The binder covers a mostly helical patch, with adjoining loops, on an antibiotic biosynthesis monooxygenase from Gammaproteobacteria. Every structure here is modelled, and every effect comes from comparing predicted interfaces, with nothing measured.

The target: MAKVVLKGHIIIPKTNRQVILDELKKHIDLTRQESGCLIFQITQDNSDADKFWVYEEFVNKEAFDLHQARVHLSDWGRVSCGVQRYYEPLIVVD

The starting nanobody: EVQLVESGGGLVQPGGSLTLSCAASGFVSSSTIWAWYRQAPGKKRELVAAITKSGYQLYMDSVKGRFTISRDNAKNSVYLQMNSLRAEDTAVYYCARFDPRYYFEFSWGQGTLVTVSS

A model of the two together, with the target as the first chain:
């Protein structure tokens, strides 16, 4: 089954940033515990404090879909509604 | 339009076991992801386990090794085997499904109560 990659960036506004970052830490920990997660990296941009680079790898599309299901009603999902997401189309690696 | 009906909840002593069942009436896409969520009094609804078409499984950390999710596509059904039950597992358990193409459109059952008490 083909590996999938999601990459891009998110904008975490200064308003409520600390609350969002606290939930982001939990979200990262939970995602890395998913058996289908290979890589999950979120890194603040060196110049733009609002901007965070996102790089994710999952073993296949179903693993990614399970991840999306978990996020849907998670604390991260609820807290991050104000976060703007700018992702490239999902990449399938044969 | 799809109705999900949970069953199998009840009162059980700590260390006991229960099997929850959920059956769908009506059309269910073969690509459906099935999940069990639970909501304890005063807490938010949380994912317990999920299973994909090909059998990939996800569990919340506190239930790993104790709970097993399974699905029977011919019966449009999903199951949750719960072993070594603890008081903290007391909650209303909800069957849910969604199509991965439509991440905002979950279907939910009415819930079944599980009480773990001596």

Numbering runs sequentially along each chain, without an antibody scheme, and residues are the binder's unless marked as the target's. Initially, CDR2 sits around target E62 and L66, while CDR3 meets target D65, A69 and H72. Each design edits the best so far, called the parent.

Problem: Q57 in CDR2 grazes target S35 and L66, and F106 in CDR3 rests on target A69 and H72. Do Q57P and F106Y compromise recognition?

Solution: No, predicted recognition improves, and this becomes the parent. P57 still only grazes, while Y106 hydrogen-bonds to the backbone of target A69 and lies against target H72 and L73. The added hydroxyl plausibly helps, though neither edit is tested alone.

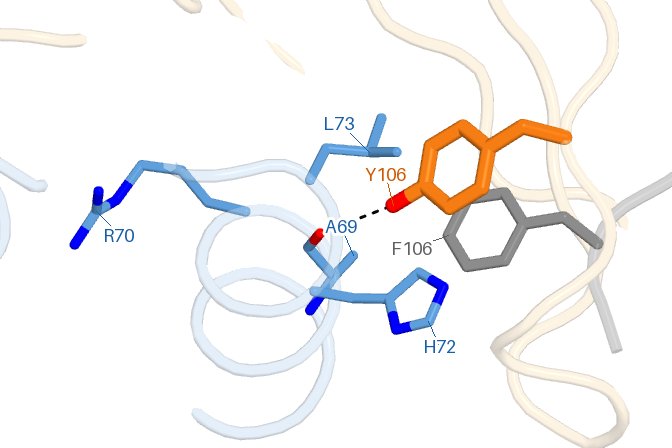
F106Y, with the old side chain gray, the new one orange, and target A69, R70, H72 and L73 blue. Throughout, dashed lines are the polar contacts of just the one model drawn; some don't hold up in repeat predictions, and the text doesn't count them.

Problem: In this parent, CDR3's Y103 just brushes target H72. Up, down, or flat: binding after Y103S?

Solution: Down, in the prediction, so Y103 stays. Serine makes no lasting contact, and framework M60 leaves target Q33. The ring may support the loop, but its contacts explain little.

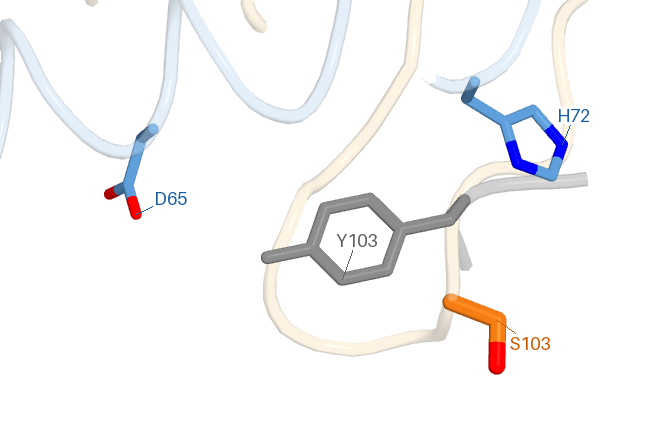
Y103S beside target D65 and H72.

Problem: S54 in CDR2 hydrogen-bonds to target E62. Does S54A make the nanobody bind better?

Solution: No, it is predicted to bind worse, and the parent stands. Alanine only skims target E62, and although Y56 gains contact with target M1, losing the hydroxyl's bond to the carboxylate probably costs more.

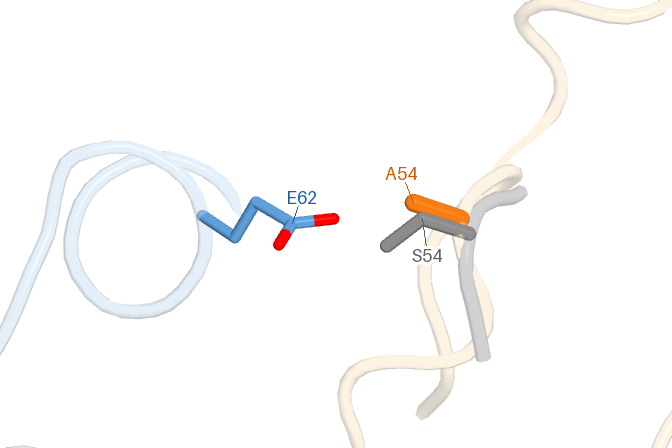
S54A beside target E62.

Problem: F98 in CDR3 leans on target A69, while W34 in CDR1 and R101 in CDR3 have no steady target contact. What would you expect W34M, F98Y and R101G to do to binding?

Solution: Probably strengthen it, and all three carry forward. Y98 reaches target H72 as well as A69, while M34 and G101 stay off the target. That wider contact may help, but the credit cannot be divided.

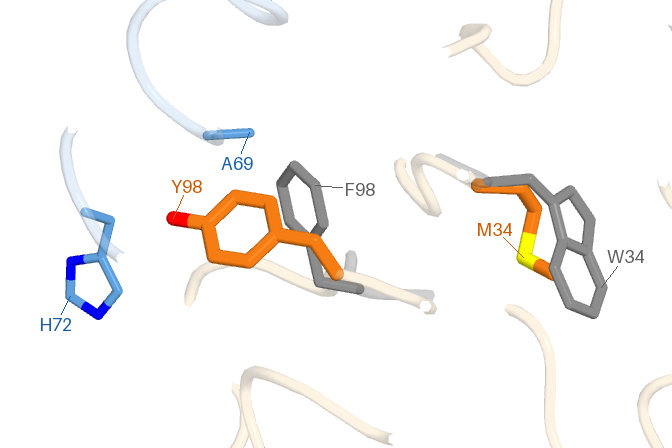
F98Y and W34M, with target A69 and H72.

Problem: E105 in CDR3 lightly touches target H72. Does E105T compromise recognition?

Solution: No, predicted recognition is about the same, and the parent is kept. Threonine gives up that touch, which suggests it matters little.

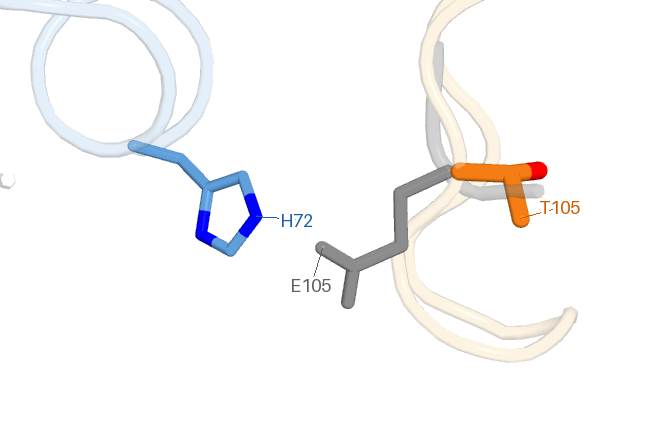
E105T beside target H72.

Problem: F104 in CDR3 has no stable partner on the target. Up, down, or flat after F104P?

Solution: Predicted binding goes up, giving a new parent. The backbone of P104 hydrogen-bonds to target H72. Proline restricts backbone rotation and may hold its carbonyl in place for that bond.

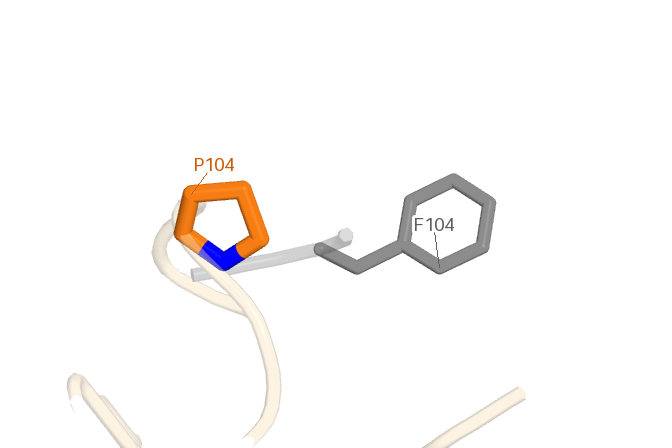
F104P, with the old binder laid onto the new pose.

Problem: L58 in CDR2 nestles against target E34 and L66, and Y106 engages target A69, H72 and L73. Do L58F and Y106R improve binding?

Solution: No, predicted binding is far worse, and both are dropped. The nanobody cannot be placed reliably, so there are no contacts to interpret. Crowding at 58 or losing the ring at 106 could be responsible.

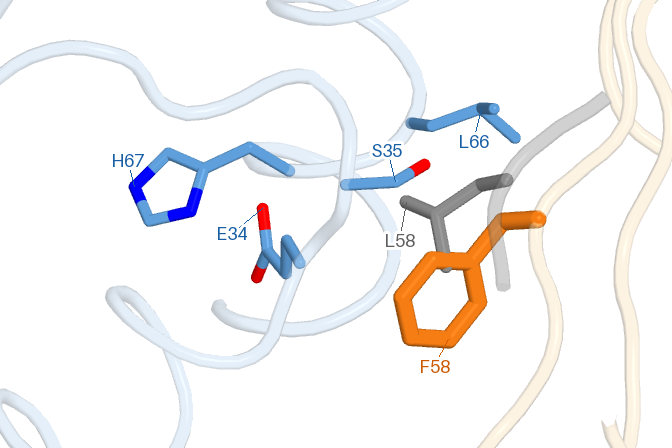
L58F among target E34, S35, L66 and H67.

Problem: P104 bonds to target H72 through its backbone. What would you expect P104H to do to binding, if anything?

Solution: Probably weaken it, so proline remains. Histidine keeps the bond and even adds packing against target H72, so contacts do not explain the loss. Proline's rigidity may be what counts.

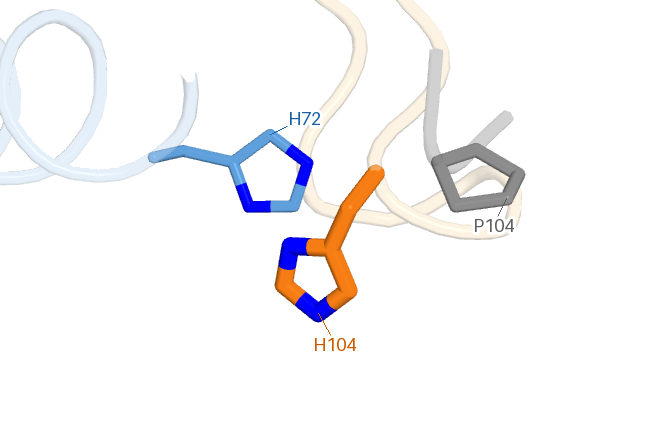
P104H beside target H72.

Problem: P57 grazes target S35 and L66, and L58 contacts target E34 and L66. Do P57L and L58Y compromise recognition?

Solution: Yes, severely in the prediction, and the parent holds. The pose shifts, with Y58 against target L66 and R70. Y56 leaves target A63 and L66, and Y59 loses its backbone bond to target S35. A bulkier 58 or a freer backbone at 57 may unseat CDR2.

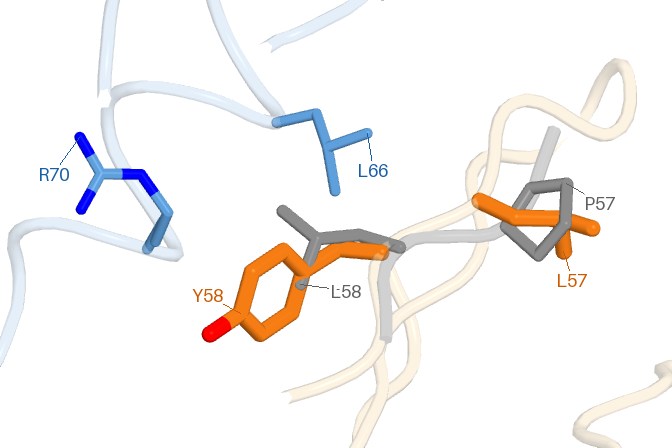
L58Y and P57L near target L66 and R70, with the old binder laid onto the new pose.

Problem: I33 in CDR1 touches target L66, Y98 covers target A69 and H72, and P104 bonds to that same histidine. Up, down, or flat after I33V, Y98G and P104H?

Solution: Predicted binding goes far down, and none is kept. V33 retains its contact, but G98 and H104 disengage and Y106 leaves target H72. P104H is already unfavorable alone, and removing the ring at 98 probably adds to the damage.

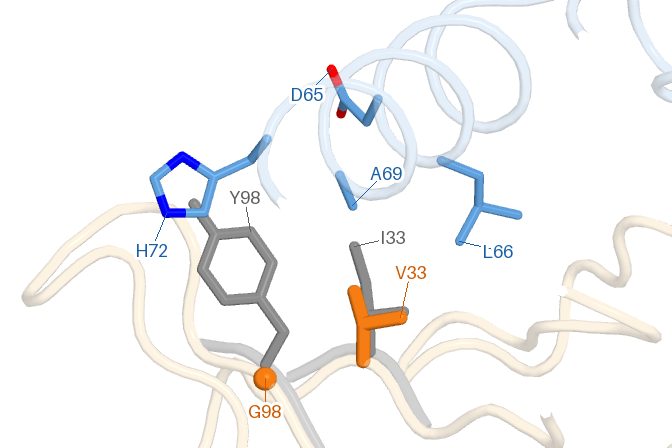
I33V and Y98G, with target D65, L66, A69 and H72.

Problem: P57 skims target S35 and L66, L58 meets target E34 and L66, and Y98 meets target A69 and H72. Do P57F, L58M and Y98S improve binding?

Solution: No, modelled binding is far worse, leaving the parent unchanged. F57 bonds to target S35 and M58 reaches target L30, E34 and R70, but S98 hardly reaches target A69, and Y56 loses target E62, A63 and L66. The new contacts apparently cannot replace the packing of two tyrosines.

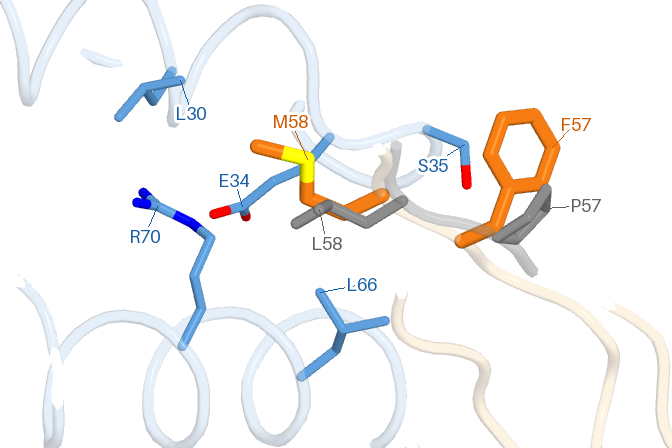
L58M and P57F near target L30, E34, S35, L66 and R70, with the old binder laid onto the new pose.

Problem: In CDR2, T52 bonds to target E62 and touches target L66, while Y56 spans target M1, N60, E62, A63 and L66. What should T52K and Y56I do to binding?

Solution: Probably weaken it greatly, so both are discarded. No dependable pose emerges. Lysine's charge would suit the glutamate, but it may be too long here, and isoleucine may cover less than a ring.

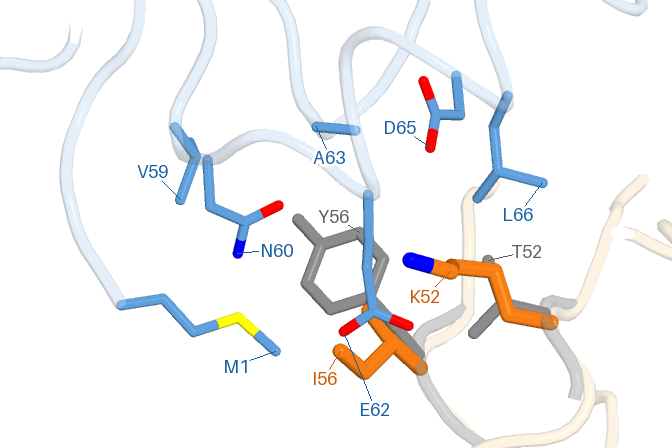
Y56I and T52K laid onto the parent's pose, near target M1, N60, E62, A63 and L66.

Problem: I33 and T52 both touch target L66, and T52 bonds to target E62. Do I33Y and T52D compromise recognition?

Solution: Yes, predicted recognition suffers, and the parent stays. Y33 spreads over target D65, L66 and A69, but positions 52 and 54 lose their bonds to target E62, and P104 loses its bond to target H72. Repulsion between aspartate and glutamate is a plausible contributor.

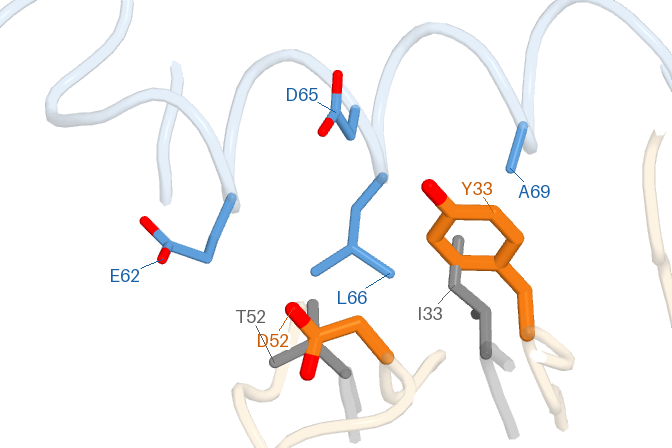
I33Y and T52D, with target E62, D65, L66 and A69.

Problem: P57 brushes target S35 and L66, L58 rests on target E34 and L66, and Y98 on target A69 and H72. Up, down, or flat after P57L, L58E and Y98K?

Solution: Far down, by prediction, so nothing carries forward. E58 bonds to target S35 and G36, but Y59 loses both its bonds to that serine. L57 merely grazes target L66, and K98 keeps only target A69. Lost backbone pairing and ring packing may outweigh the new bonds.

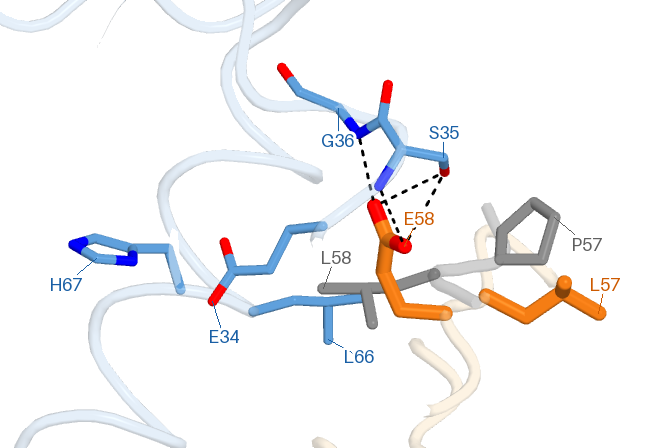
L58E and P57L, with target E34, S35, G36 and L66.

Problem: Y59 in CDR2 makes two backbone hydrogen bonds to target S35. Does Y59S improve binding?

Solution: No, predicted binding stays about the same, and Y59 is retained. Serine keeps both bonds, presumably because neither needs the ring.

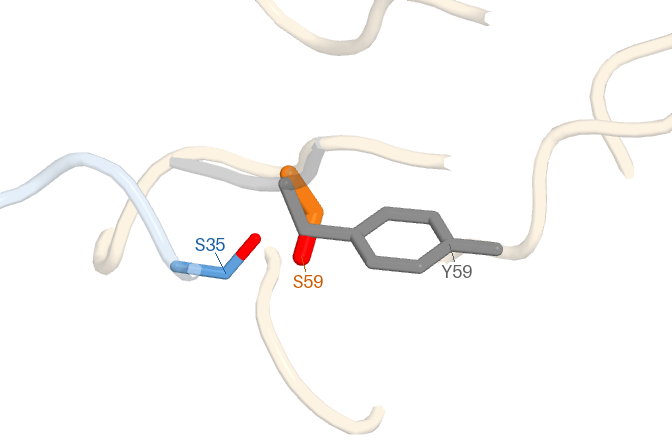
Y59S beside target S35.

Problem: S54 bonds to target E62, Y56 spreads across the patch around it, and Y98 covers target A69 and H72. What would you expect of binding after S54H, Y56L and Y98N?

Solution: Probably a large loss, and the parent remains. The modelled placement is too uncertain to read. Removing a hydroxyl and two tyrosine rings may strip away several anchors at once.

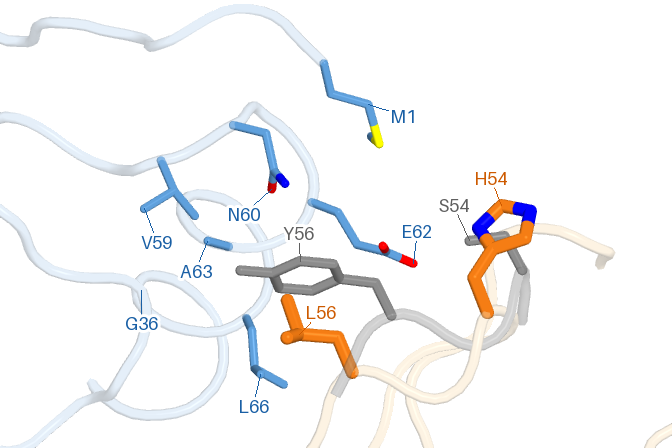
Y56L and S54H, with target M1, N60, E62, A63 and L66.

Problem: S54 bonds to target E62, and L58 lies against target E34 and L66. Do S54K and L58E compromise recognition?

Solution: Yes, predicted recognition weakens, and neither is kept. K54 touches target E62 without bonding, while E58 leaves target L66 and bonds to target S35 as Y59 lets go. Again, glutamate may disturb the backbone pairing.

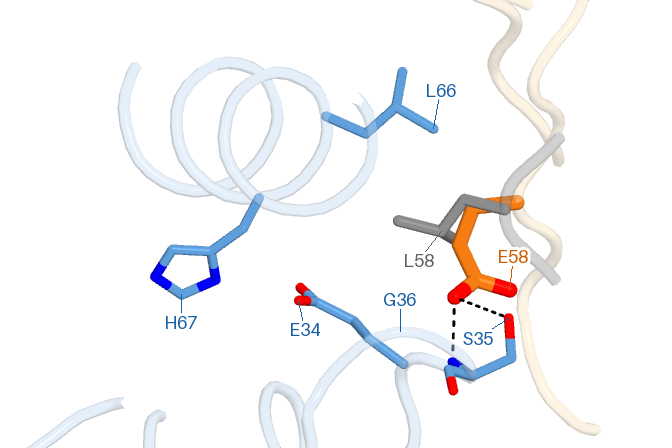
L58E among target E34, S35, G36 and L66.

The best design carries W34M, Q57P, F98Y, R101G, F104P and F106Y. It is predicted to bind far better than the start, with a confidently modelled interface.

Its sequence: EVQLVESGGGLVQPGGSLTLSCAASGFVSSSTIMAWYRQAPGKKRELVAAITKSGYPLYMDSVKGRFTISRDNAKNSVYLQMNSLRAEDTAVYYCARYDPGYYPEYSWGQGTLVTVSS

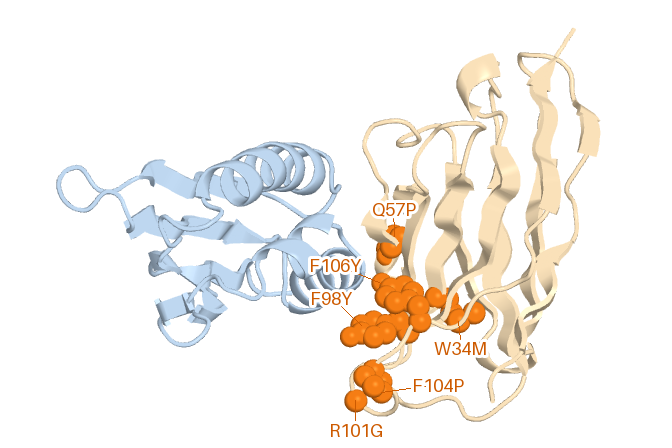
The final complex, with the target pale blue, the binder pale orange and side chains that differ from the start as orange spheres.

What does this target want? At target E62, the predictions favor small hydroxyl donors, T52 and S54, with direct evidence for the serine. Around target L66, they favor aliphatic I33 and L58 beside the broad ring of Y56, although these are only varied in combination. Along target A69, H72 and L73, they favor tyrosines at 98 and 106 and proline at 104, with Y103 retained nearby. The backbones of Y59 and D61 pair with target S35 and Q33, and the side chains at 59 and 105 each tolerate the replacement tried.

The predictions disfavor designs that put charge at 52, 54 or 58, put a ring at 58, replace P57, or remove the interface tyrosines at 56, 98 and 106, though all these warnings rest on combined edits. Extra contacts are no guarantee of better predicted binding, especially when established ones are displaced.